User: The target is a replicase from Clostridium, possibly just one domain of it, and the binder is a nanobody.

Target: MKIIRVNRGNGKTTELVKKSNKEWQYIICKDEQRVQIIMETAKWLKLDIPFPIIIKELPLRSIHIESVLVDDLDDVLESIIGKRIDYATTSCEIEG

Starting nanobody: QVQLVETGGGLVQPGGSLRLSCTASGFDLSFYIVTWYRQAPGKQRELVAVINAITGSTNYTDSVRGRFTISRDNTKNMVYLQMNSLKPEDTAVYYCNVPALGSWGQGTQVTVSS

The predicted pose of the binder on its target:
């Protein structure tokens, strides 16, 4: 897993949409508001992407989805857990 | 097994109506977002309509807004696309899809011509 850290205002959604289009990977996001923002971004960029998946549809059970992209990692995790995360460790590569 | 089957396509005159059905088996549609896409020959697949079967909220691409209605019947495990005021440019194969399951139906042909 690779984590992209982007300072505020720097097109996180744009990068995610470009990757989703290039590799045809599903984006997991928090809710329908995020889906709308992602799909409007894709439309503005004139890029086709697979329709995003919301956390209420988890867990993924399809054998046809081997890997995913995650929109706003900490927001998605806190939404799944239902509490704020005070501290976390990772061995993942962080870019940015 | 997870299956989606589209039905209700056919030949219709301009200004006519059709109702497409998407029947799910092997899972419960009420837990998922369901989409309708269409693809005309030689064109890219285009998103048409979305229903969040969890909340019932809907959305549509601009070219069909006001003419098409997506709806659901959870007791029958079905999603519908009511297509009114049909135009020749609506001619396509229509597919239902559940992105979270990676599931697509086989499609149903809609042809709008005189």
């Amino acid at each position: 897993m690779k984590i992209i850290r982007v300072n505020r205002g720097n097109g996180k959604t744009t990068e995610l949409v470009k990757k989703s289009n290039k590799e045809w990977q599903y984006i997991i996001c928090k809710d329908e508001q995020r889906v709308q923002i992602i799909m409007e971004t894709a439309k503005w960029l004139k890029l086709d992407i697979p329709f995003p998946i919301i956390i209420k549809e988890l867990p993924l059970r399809s054998i046809h989805i081997e890997s995913v992209l995650v929109d706003d990692l900490d927001d998605v995790l806190e939404s799944i857990i239902g509490k704020r995360i005070d501290y976390a460790t990772t061995s993942c590569e962080i870019e940015g | 097994q997870v299956q989606l089957v589209e039905t209700g396509g056919g030949l219709v005159q301009p200004g006519g109506s059709l109702r497409l059905s998407c029947t799910a088996s092997g899972f419960d549609l009420s837990f998922y977002i369901v989409t309708w896409y269409r693809q005309a020959p030689g064109k890219q697949r285009e998103l048409v309509a979305v229903i969040n079967a969890i909340t019932g909220s809907t959305n549509y691409t601009d070219s069909v807004r006001g003419r098409f209605t997506i709806s659901r019947d959870n007791t029958k495990n079905m999603v519908y696309l009511q297509m009114n005021s049909l135009k020749p440019e609506d001619t396509a194969v229509y597919y239902c899809n559940v992105p979270a399951l990676g599931s697509w139906g086989q499609g149903t042909q809609v042809t709008v011509s005189s």

What is the site like?

Reply: It combines helical residues of the target, including E32, V35, K43 and E57, with loop residues such as Y26, F51, I53 and I65. The binder's I33, T35, L47, V50 and P99 gather around target F51, and its D62 forms a salt bridge with target K43. Numbering is sequential along each chain, with no antibody scheme. All structures and effects on binding here are computed, not measured.

User: Each step edits the best design so far, the template. What does A100L+G102N do in CDR3?

Reply: It gives a far poorer predicted binder. Binder A100 rests against target I53 and E57, while G102 only grazes target Y26, S62, H64 and I65. The variant has no reliable placement, and this step cannot say which edit is responsible.

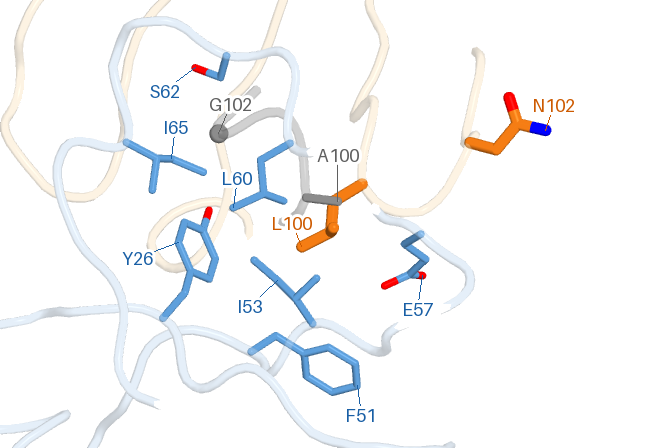
A100L+G102N near target Y26, I53, E57 and I65, with old side chains gray, new ones orange and target residues blue. Dashes in these pictures mark polar contacts in a single prediction; the text follows the consensus of the predictions, so the two can differ.

User: What about S57W+N59L in CDR2?

Reply: This design is far more likely to bind, by the model, and becomes the template. Binder position 57 trades a hydrogen bond to target E32 for packing against it. Position 59, previously without a stable contact, now meets target F51. Burying more nonpolar surface plausibly helps, though the pair shares the credit.

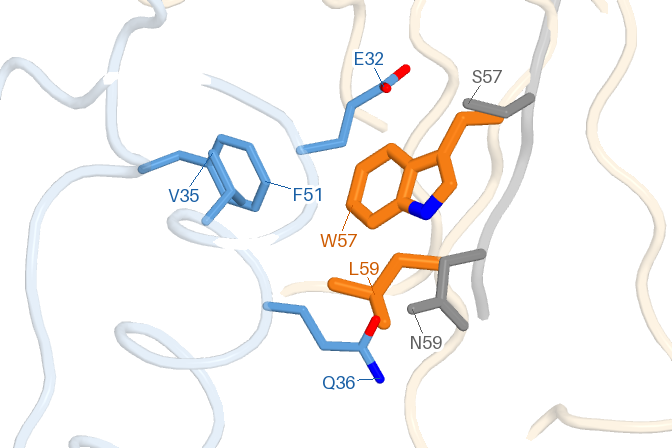
S57W+N59L with target E32, V35, Q36 and F51.

User: And W57Y at that new tryptophan?

Reply: It is predicted to be strongly deleterious. Binder W57 lies against target E32, but with tyrosine the model finds no convincing complex. A smaller aromatic ring may not cover enough of this helix.

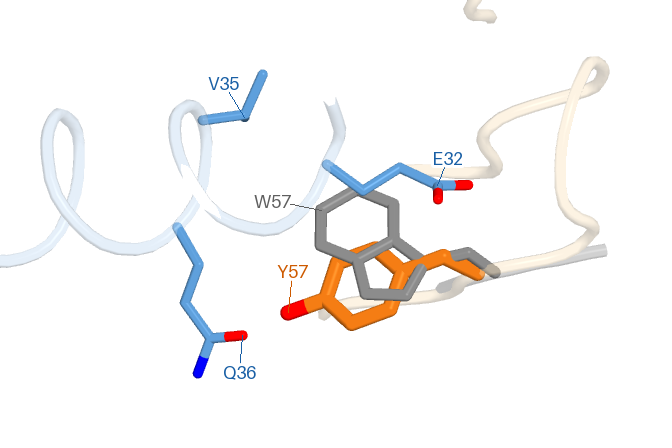
W57Y beside target E32, V35 and Q36.

User: How does I33K fare in CDR1?

Reply: Binding becomes far less likely, by the model. Binder I33 packs against target F51, I54 and E57, and its backbone hydrogen-bonds to that glutamate. With lysine, the binding position is uncertain. Despite the acid nearby, a charge probably suits this largely hydrophobic spot badly.

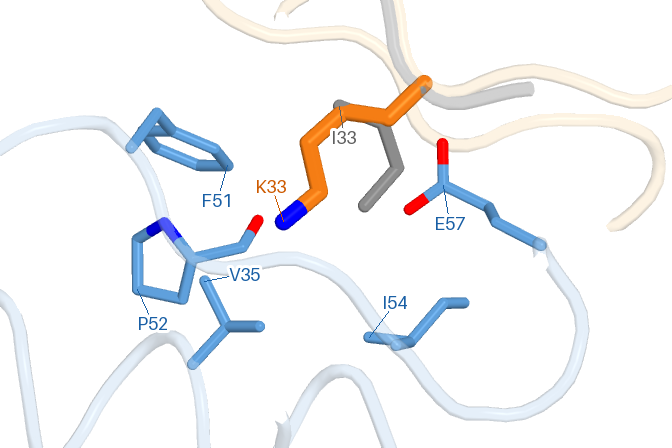
I33K among target F51, I54 and E57.

User: What comes of F31M+V50M, in CDR1 and CDR2?

Reply: A much poorer predicted binder. Binder residue 31 brushes target K56 and E57 before and after, and residue 50 stays against target F51. The contacts don't explain the drop, and neither edit can be singled out.

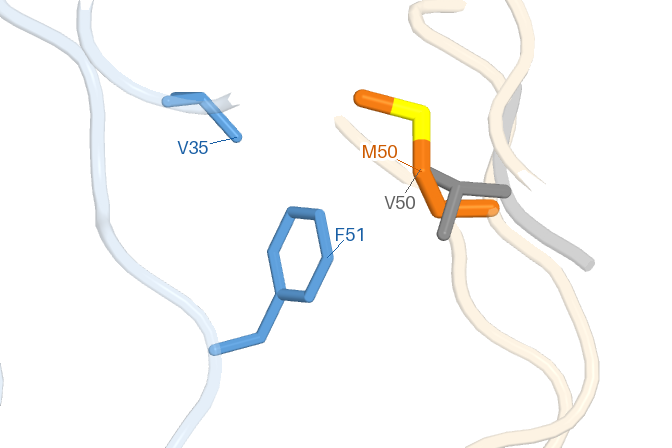
The V50M edit near target V35 and F51.

User: What if W57S restores the original serine?

Reply: The reversal is predicted to be highly deleterious. Binder S57 regains its hydrogen bond to target E32 in place of tryptophan's packing. Binder Y37 also gains hydrogen bonds to the target backbone at I49 and F51, while P99 loses target F51. Since binder L59 is still present, the earlier gain evidently depends on W57, which stays.

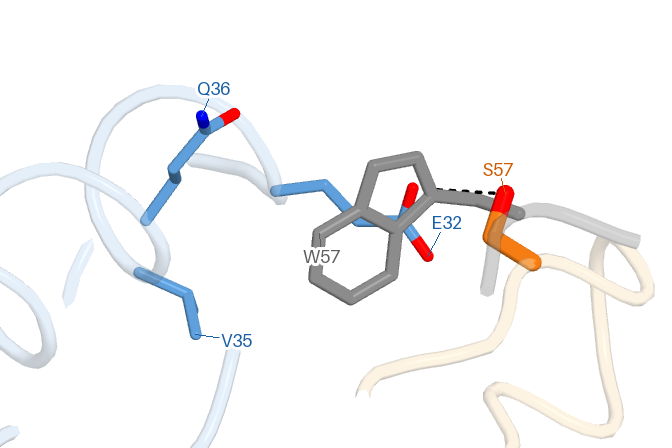
W57S with target E32, V35 and Q36.

User: What happens with T55H in CDR2?

Reply: The variant is far less likely to bind, by the model. In the template, binder T55 hydrogen-bonds to target E32; with histidine, no dependable arrangement emerges. The bulkier ring may be unable to reproduce the short reach of threonine's hydroxyl.

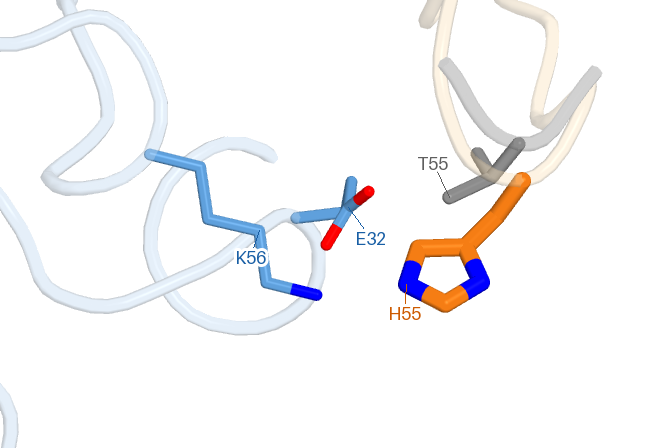
T55H near target E32 and K56.

User: And P99K in CDR3?

Reply: That makes a far poorer predicted binder. Binder P99 nestles against the target's aromatic Y26 and F51, whereas the lysine variant cannot be placed with confidence. Proline offers a compact nonpolar ring and restrains the backbone, and losing either could matter.

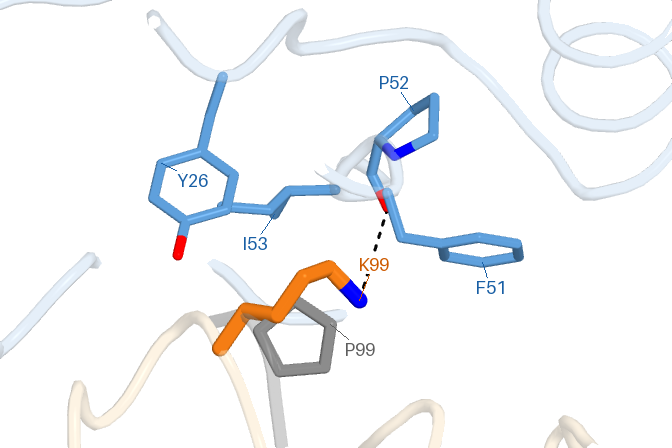
P99K beside target Y26, F51 and I53.

User: How about I54N in CDR2?

Reply: It is predicted to be beneficial and joins the template. Binder I54 leans on target K56, while N54 has no lasting target contact. Elsewhere, binder W57 gains target V35 and L59 gains target M39, although L101 loses a backbone hydrogen bond to target S62. Perhaps releasing the lysine lets CDR2 settle better against the helix.

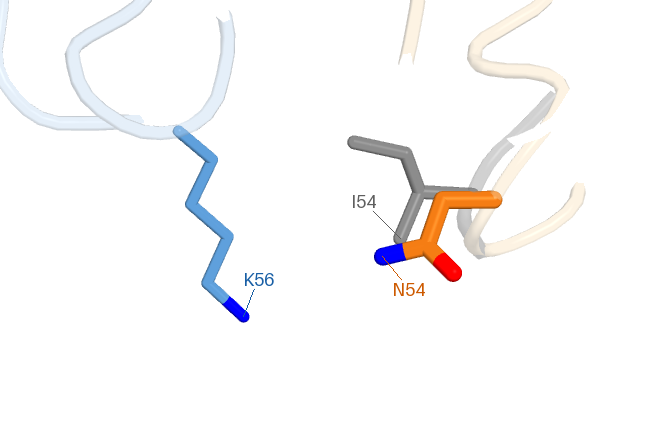
I54N next to target K56.

User: What does N52H+A100W do across CDR2 and CDR3?

Reply: By the model, it leaves the nanobody much less likely to bind. Binder N52 packs and hydrogen-bonds with target E32, and A100 sits against target I53 and E57. With both enlarged, no trustworthy complex appears. Crowding at either position is possible.

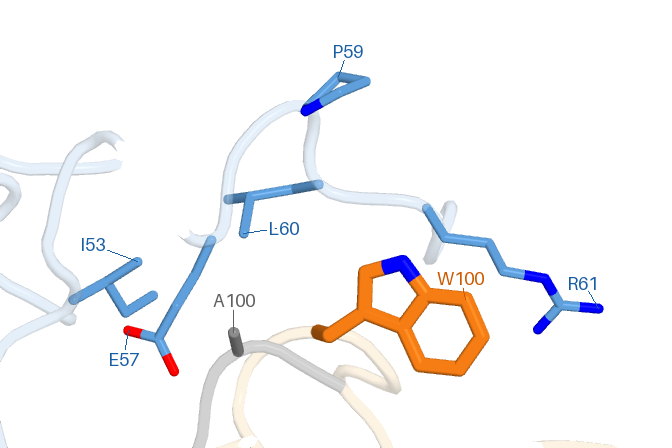
The A100W edit near target I53, E57 and L60.

User: What about F31L in CDR1?

Reply: It is predicted to be roughly neutral, so the template keeps F31. Either side chain only skims target K56 and E57, which may explain the tolerance. Binder N52 and T55 stop packing on target E32, and L59 leaves target M39, at little apparent cost.

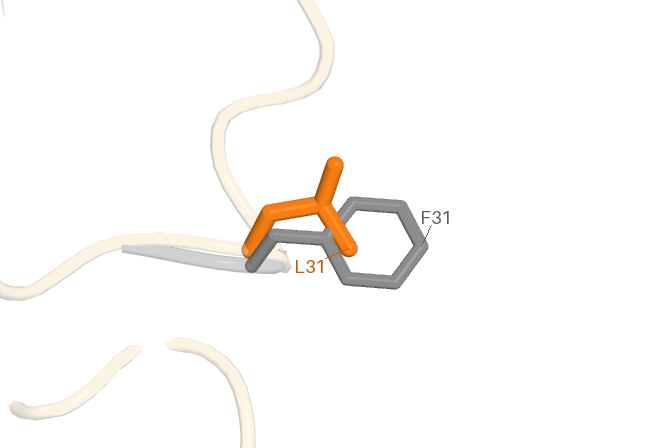
F31L, with no target residue close enough to be drawn.

User: And N52F in CDR2?

Reply: The result is a much poorer predicted binder, with no well-defined position on the target. Phenylalanine cannot supply the hydrogen bond that binder N52 makes to target E32, and it needs more room. A small polar side chain seems to suit this position.

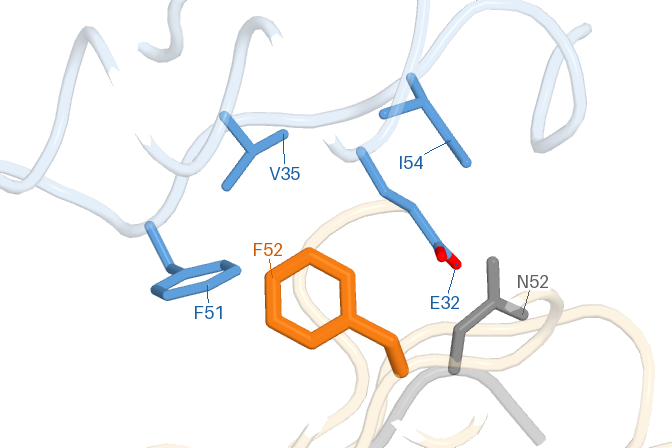
N52F among target E32, V35, F51 and I54.

User: How does G102N fare by itself?

Reply: It yields a better predicted binder and is carried into the template. Binder G102 hardly reaches target S62, but N102 hydrogen-bonds to target Y26 and packs against both Y26 and I65. This new foothold seems to outweigh the packing lost between binder T55 and target E32, and between binder L59 and target M39 and F51.

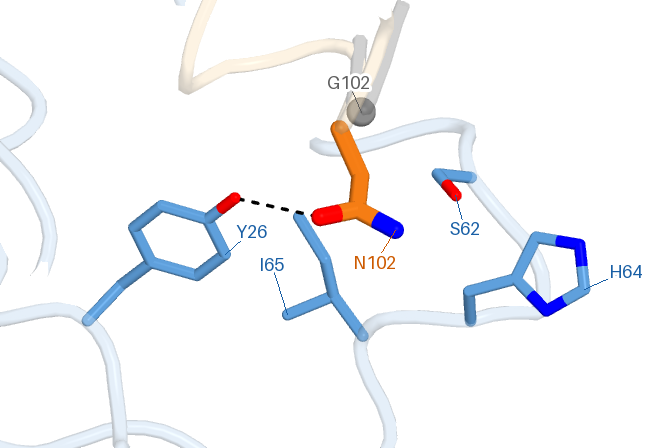
G102N with target Y26, S62, H64 and I65.

User: What about Y32S+N102W, in CDR1 and CDR3?

Reply: Together they are predicted to be strongly deleterious. Binder Y32 packs against target E57, which serine scarcely reaches. Binder W102 keeps target Y26 and I65 and adds H64, but lacks the hydrogen bond to Y26. Either loss could be the cause, and the extra packing does not rescue the pair.

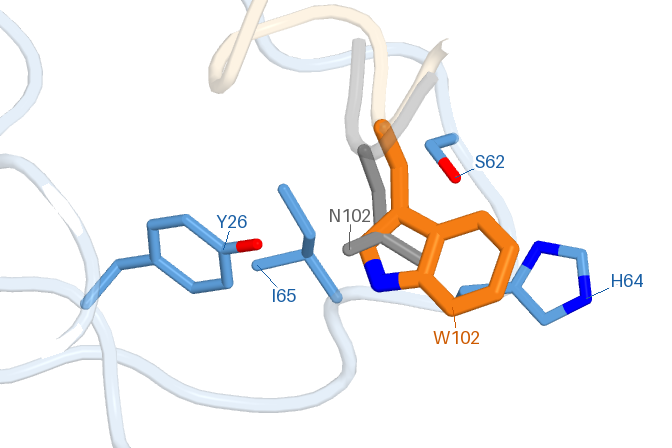
The N102W edit near target Y26, H64 and I65.

User: What does I33T do in CDR1?

Reply: It makes binding far less likely, by the model. Binder T33 keeps target F51 and the backbone hydrogen bond to target E57, but no longer packs against target I54 or E57. Binder N52 also loses its hydrogen bond to target E32, while N54 picks up target K56 and W57 picks up target Q36. Together with the lysine result, this suggests that position 33 needs hydrophobic bulk.

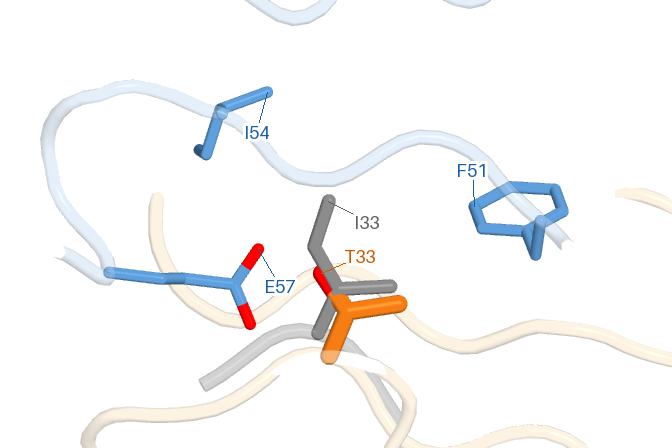
I33T among target F51, I54 and E57.

User: And A100L by itself?

Reply: It gives a far poorer predicted binder, which the model cannot dock reliably. The space binder A100 occupies against target I53 and E57 is probably too tight for leucine. This edit could therefore account for the first step's outcome, and the same crowding could apply to A100W.

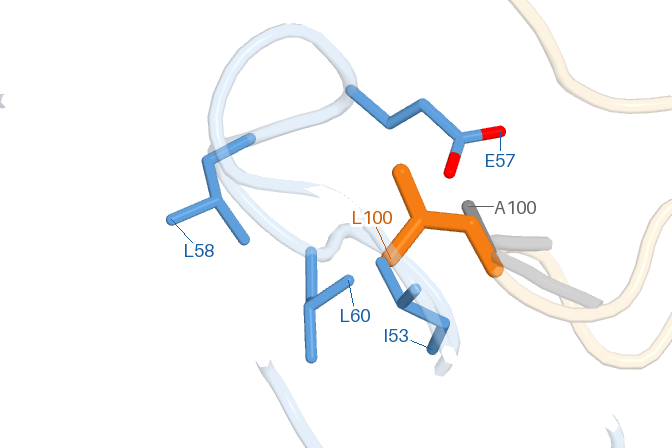
A100L near target I53, E57 and L60.

User: Which design comes out best overall?

Reply: The template carrying I54N+S57W+N59L+G102N. It is a far better predicted binder than the start, with a confidently modelled interface.

Final nanobody: QVQLVETGGGLVQPGGSLRLSCTASGFDLSFYIVTWYRQAPGKQRELVAVINANTGWTLYTDSVRGRFTISRDNTKNMVYLQMNSLKPEDTAVYYCNVPALNSWGQGTQVTVSS

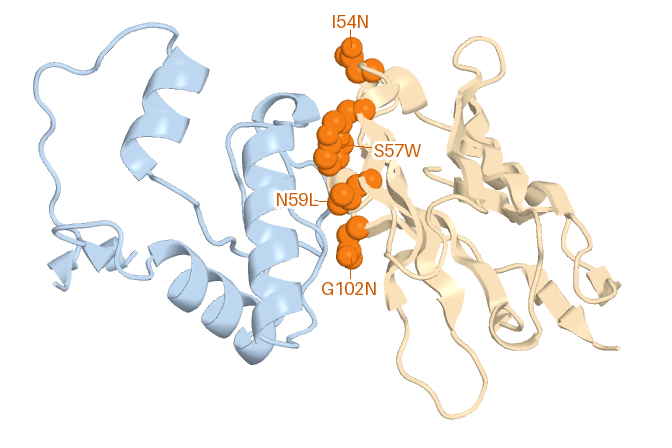
The whole final complex, with the target pale blue, the binder pale orange and side chains that differ from the start as orange spheres.

User: So what does this target want from a binder?

Reply: The predictions favor a hydrophobic cluster around target F51, formed by binder I33, T35, L47, V50 and P99. At target E32 they favor small hydrogen-bonding side chains, binder N52 and T55, alongside the broad ring of W57, which also covers target V35. In CDR3 they favor a small A100 against target I53 and E57, and N102 hydrogen-bonding to target Y26.

Binder Y32 against target E57 and the salt bridge from binder D62 to target K43 persist, though neither is tested alone. Binder position 54 does better with asparagine than isoleucine, position 31 tolerates leucine, and L59 ends with no stable contact.

The predictions argue against lysine at binder 33 or 99, threonine at 33, bulkier side chains at 52, 55 or 100, and replacing W57 with tyrosine or serine.